The target was the DUF732 domain-containing protein of Mycobacteroides abscessus.

Target sequence: MIRSITAAVVLALAFSPKAFADALDDQFVEHLRSVGIKVADSHMLVGNTAKTVCQMSQMGYGRAILVGAVQQDYPEYSDQTAGRFVSVAINNYCPS

Starting binder: QSLLKELKEEFEEFKRNGGDDREGIARFLRKLEERYERAEARLRRLREEGDGSAAAEEEEDEIDIYIRMLRFLIRDKRSQLQQ

Predicted complex (target, then binder):
Amino acid sequence: MIRSITAAVVLALAFSPKAFADALDDQFVEHLRSVGIKVADSHMLVGNTAKTVCQMSQMGYGRAILVGAVQQDYPEYSDQTAGRFVSVAINNYCPS
Amino acid sequence: QSLLKELKEEFEEFKRNGGDDREGIARFLRKLEERYERAEARLRRLREEGDGSAAAEEEEDEIDIYIRMLRFLIRDKRSQLQQ
């Protein structure tokens, strides 16, 4: 039945700014895991690291510096893992 | 919201007005350190006095990101002054 009115249900679930923000962080963590990055921290804190990466990228900081910023919060990440983190963070949180 | 925008605007002004000069970098670093101390105090007050509302949680998140940006910038500018 393709003429059902399902769009209203989707909009009702997106009314809360906090629920929307939490969903973005959950989606980000799923993306990290899909590329092999272990996530043991809270989704909110991981998302805040990623949002910080995006802000610093917009200020003109290059990739090597951004990798160091990720490793400040997650020192267990290798350069390669932190580099993937930077790429996923920019893709998910930076405005285009 | 406005905290991140203000920090970005100050960073751009710093680059125009003293970004290559050691005294300019030192002045900017001192401003960053003062903002960091105030932001930490604000976050502590929110955690102690906040009502757990969605608005309070949003403010905590914005300040958390702001503190992370300040920590990064402070480390970067301290390193530049040691060169």

Every structure and binding outcome described here was computed, and none was measured in an assay.

The first mutant changed L to W at binder position 73, in helix 3, where leucine lay against target M56, M59 and Y61. The predicted effect on binding was strongly unfavorable. Tryptophan hydrogen-bonded to Y61 but lost M56, and binder K8 lost its hydrogen bond to target Q58. The rigid ring was probably too bulky for this hydrophobic patch.

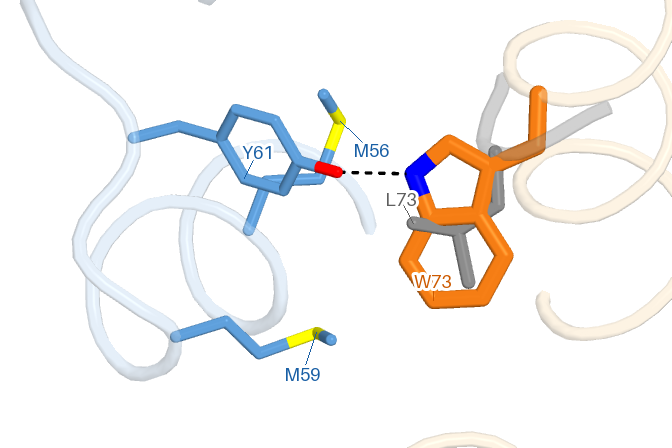
L to W at position 73, with the old side chain gray, the new one orange and target M56, M59 and Y61 blue. Each close-up shows one of several predicted models, with close polar atoms joined by dashes; only those that persist from model to model count as bonds in the text.

The next mutant paired L to M at position 4, in helix 1, with D to G at position 61, in helix 3. The leucine grazed target Q55, and the aspartate rested on target M44. Following these mutations, the binder was expected to bind less tightly. Methionine still only grazed Q55, while glycine made no lasting contact. Glycine may have loosened the helix, though neither mutation was isolated.

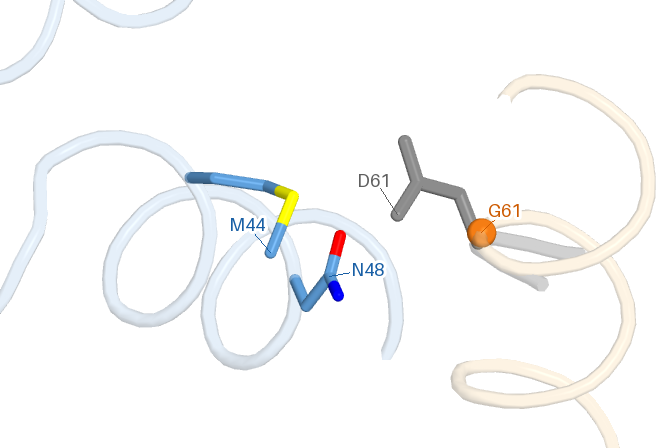
D to G at position 61, near target M44 and N48.

Two helix 3 mutations came together: E to R at position 58, which brushed target P17, and R to G at position 75, which hydrogen-bonded to target Q72. The computed verdict was an impaired binder. Neither replacement held a target contact, and binder D61 left target M44. The charge reversal, the flexible glycine or both could have been responsible.

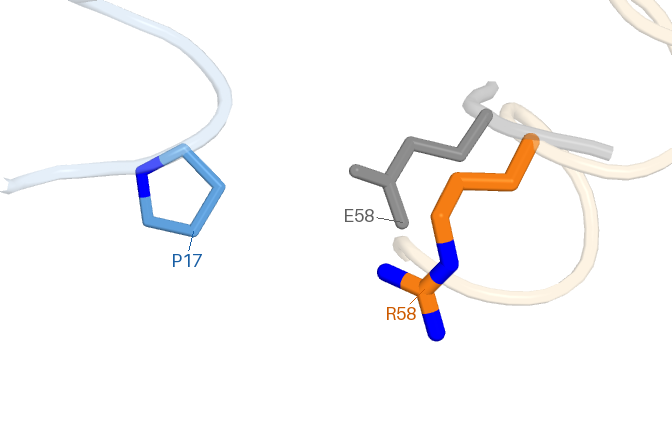
E to R at position 58, near target P17.

D to S at position 76 replaced a helix 3 aspartate that hydrogen-bonded to target Y61. The modelled effect was highly unfavorable. Serine had no stable contact, and binder L73 slipped off target M59. The shorter side chain probably could not reach far enough to support this end of the interface.

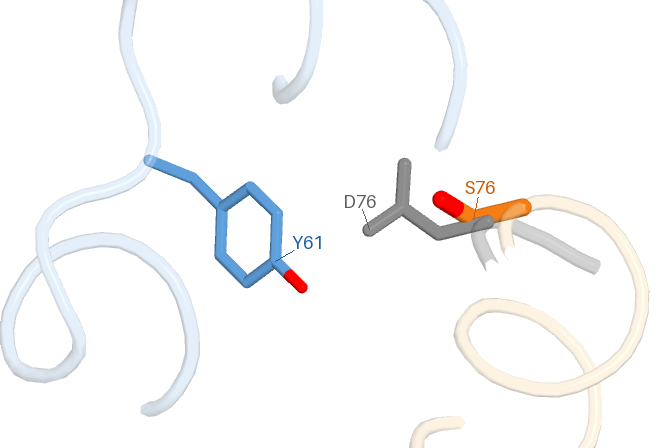
D to S at position 76, near target Y61.

F to W at position 72 altered a helix 3 residue nestled among target M56, Y61, I65 and A69. This mutant was predicted to bind much less tightly. Tryptophan gave up Y61 and picked up target G68, suggesting that the larger ring had to sit differently in a confined space.

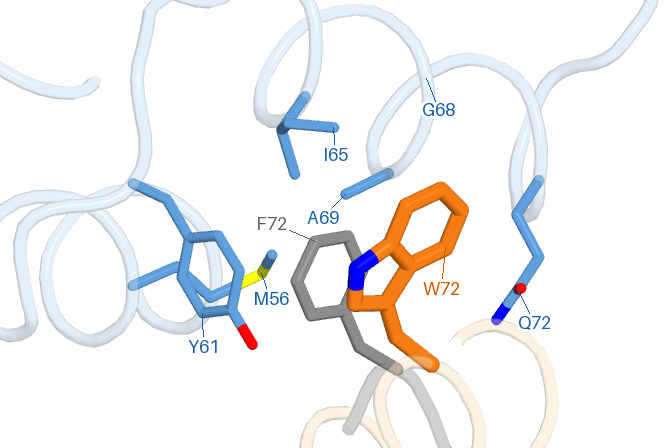
F to W at position 72, among target M56, Y61, I65, G68, A69 and Q72.

Another mutant combined A to D at position 54, a helix 3 site without lasting target contact, with F to M at position 72, in that same hydrophobic patch. The predicted verdict was an improved binder, and it became the incumbent. Aspartate lay against target K18, while methionine touched target M56, G68, A69 and Q72, leaving Y61 and I65. An acid beside lysine and a flexible hydrophobe in a tight space were both plausible gains, but their contributions could not be separated.

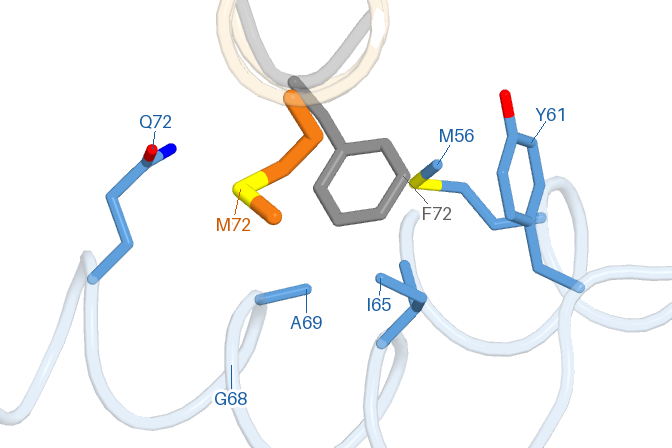
F to M at position 72, among target M56, Y61, I65, G68, A69 and Q72.

R to H at position 68 changed a helix 3 arginine that leaned on target N48 and T52, hydrogen-bonded to T49 and formed a salt bridge with D73. The computed effect was severely unfavorable. The complex could not be modelled reliably, so its contacts were unknown. Histidine, shorter and mostly uncharged, presumably could not span that polar network.

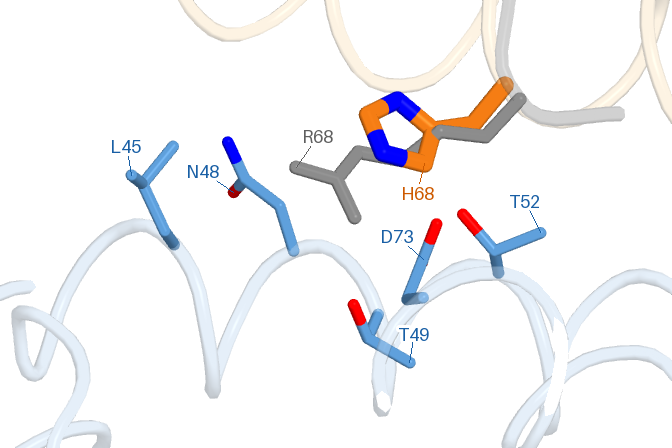
R to H at position 68, near target L45, N48, T49, T52 and D73.

R to Q at position 75 revisited the arginine that hydrogen-bonded to target Q72. The mutant was expected to bind about as tightly as the incumbent, which stayed. Glutamine barely reached Q72, so that bond appeared dispensable, and its loss was an unlikely explanation for the earlier result with glycine.

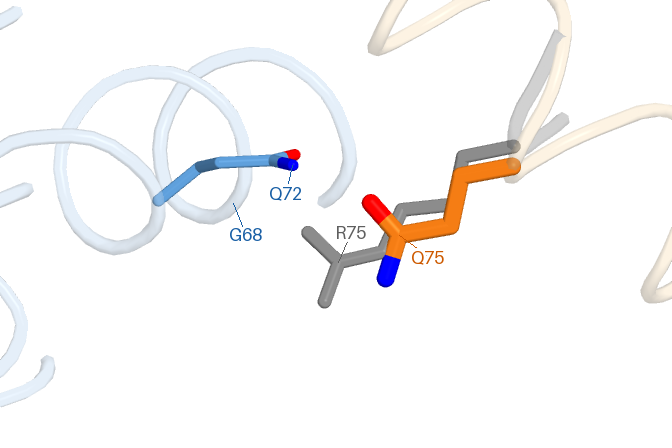
R to Q at position 75, near target G68 and Q72.

D to R at position 64 was combined with R to S at position 68. The helix 3 aspartate hydrogen-bonded to target N48, and the arginine engaged target N48, T49, T52 and D73. The modelled verdict was a badly impaired binder. The new arginine only skimmed N48, and serine retained just T52. Losing the salt bridge was a likely cause, consistent with the histidine mutant, although position 64 may have contributed.

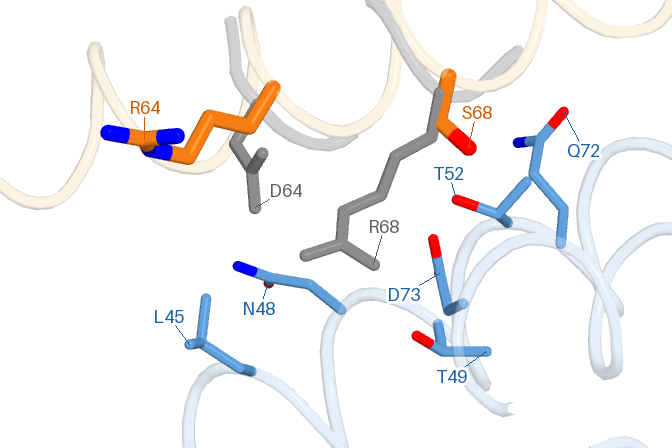
R to S at position 68 and D to R at position 64, near target L45, N48, T49, T52, Q72 and D73.

L to F at position 4, which now rested on target Q55, came with D to W at position 64, the partner of target N48. The predicted effect was very unfavorable. No trustworthy binding arrangement emerged. Either aromatic ring might have crowded its polar neighbors, and the blame could not be assigned.

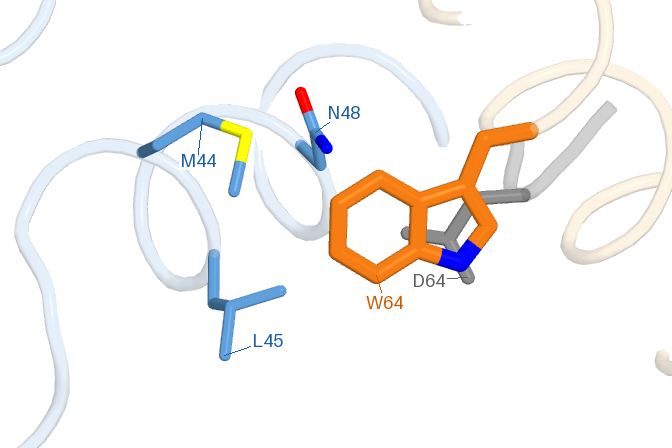
D to W at position 64, near target M44, L45 and N48.

D to S at position 61 returned to the aspartate lying on target M44. Following this mutation, tighter binding was predicted, and the mutant became the incumbent. Serine hydrogen-bonded to target N48 instead. A small hydroxyl group probably suited this spot better than a charge against methionine, and it offered a side-chain bond that glycine could not.

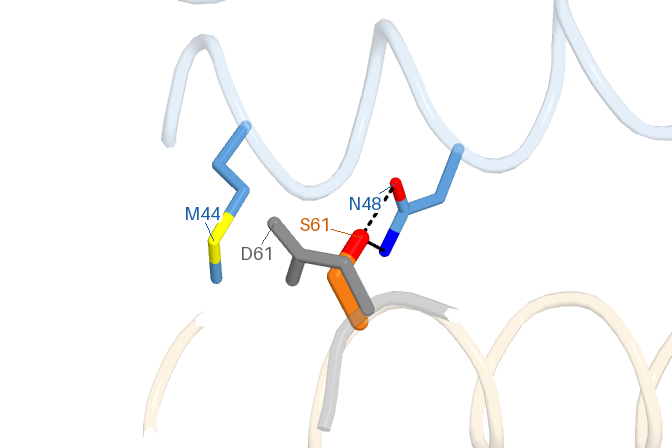
D to S at position 61, near target M44 and N48.

L to M at position 73 changed the leucine that, in the incumbent, touched target M59 and Y61. The computed verdict was an improved binder, and the mutation was kept. Methionine held the same partners, and binder M69 gained contact with target M56, although binder D76 lost its hold on Y61. Unlike tryptophan, the flexible chain may have let neighboring hydrophobic residues settle together. The D76 bond to Y61 was evidently not essential in this setting.

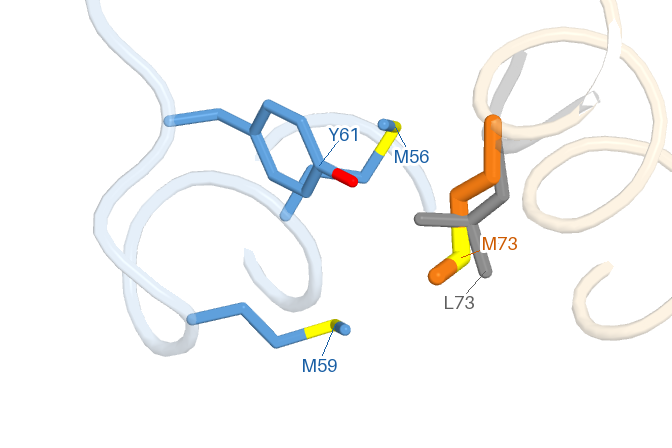
L to M at position 73, near target M56, M59 and Y61.

D to N at position 21 affected a binder loop with no lasting target contact. The predicted effect was neutral, and the mutation was not retained. Asparagine also stayed clear of the target, and a new contact between binder E57 and target M44 brought no evident benefit.

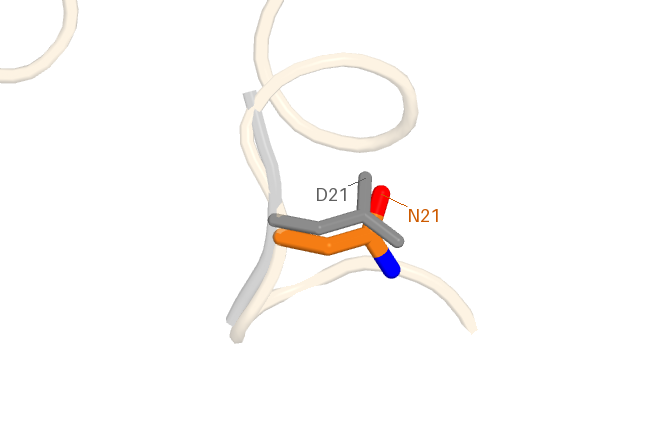
D to N at position 21, with no target residue close enough to draw.

E to R at position 23 reversed a charge in helix 2, away from the target. Binding was expected to stay about as tight, and the incumbent stood. The arginine made no target contact, which probably explained the tolerance, though binder R68 gained a backbone hydrogen bond with target Q72.

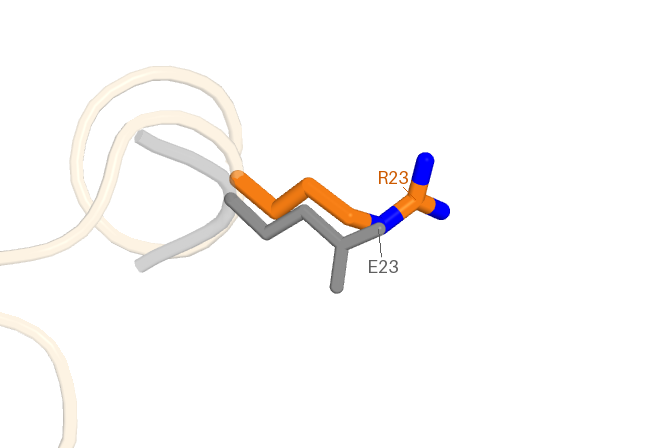
E to R at position 23, with no target residue close enough to draw.

G to T at position 52 altered another binder loop residue without a stable target contact. The modelled verdict was an equivalent binder, leaving the incumbent in place. Threonine did not engage the target either, and the loop apparently had no need of glycine's flexibility.

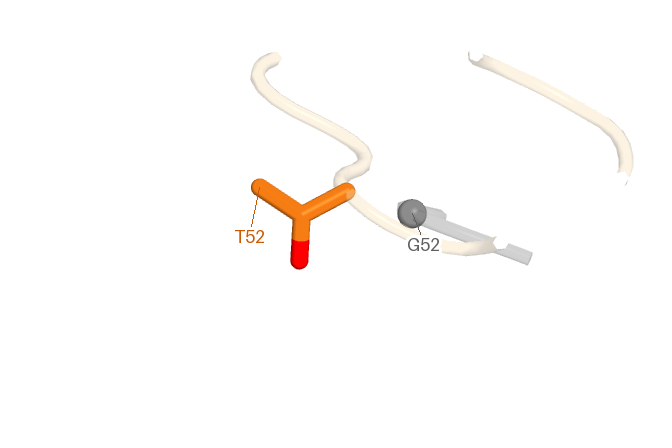
G to T at position 52, with no target residue close enough to draw.

I to W at position 65 replaced a helix 3 isoleucine seated against target N48, K51 and T52. The predicted effect was strongly unfavorable. Tryptophan lost N48, and binder K8 lost both target Q55 and M59. New contacts, including a salt bridge from binder R71 to target D73, did not compensate. The bulky ring probably shifted the binder and pulled helix 1 away.

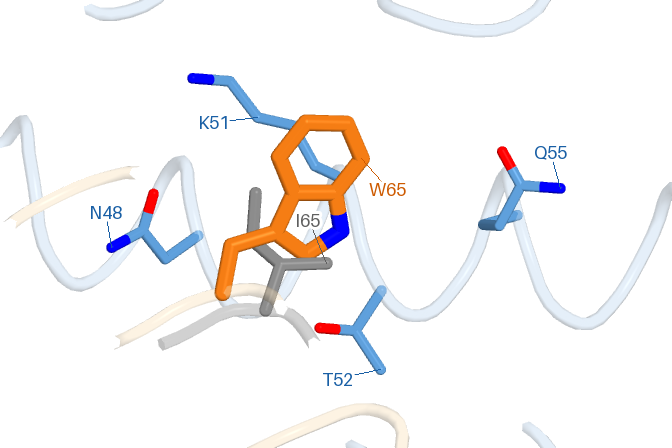
I to W at position 65, near target N48, K51, T52 and Q55.

The best design carried A to D at position 54, D to S at 61, F to M at 72 and L to M at 73. It was predicted to bind far better than the starting binder, with a confidently modelled interface.

Final binder: QSLLKELKEEFEEFKRNGGDDREGIARFLRKLEERYERAEARLRRLREEGDGSDAAEEEESEIDIYIRMLRMMIRDKRSQLQQ

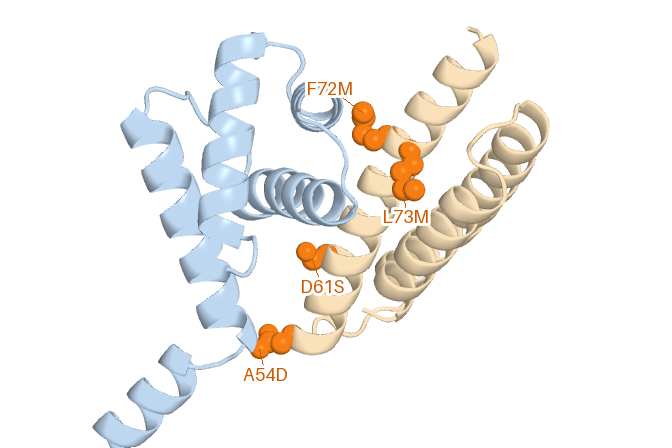
The final complex, with the target pale blue, the binder pale orange and side chains that differ from the start as orange spheres.

The predictions favored an interface carried by binder helix 3. Its polar stretch called for a long, positive arginine at 68 to reach target T49 and D73, and a small serine at 61 that joined binder D64 in hydrogen-bonding to target N48. Binder D54 and E57 offered acids to target K18. The hydrophobic stretch favored moderate bulk: isoleucine at 65 and flexible methionines at 72 and 73, alongside binder M69, with the methionines covering target M56, M59, Y61 and A69. Binder L4, K8 and F11 added support from helix 1, although neither they nor E57, D64 or M69 were changed alone, and the mutations at 54 and 72 succeeded only as a tested pair.

The computed results argued against tryptophan at binder positions 65, 72 and 73, against replacing R68 or shortening D76 to serine and, less certainly, against large residues at 64 or glycine within helix 3. Positions 21, 23, 52 and 75 tolerated change without predicted gain.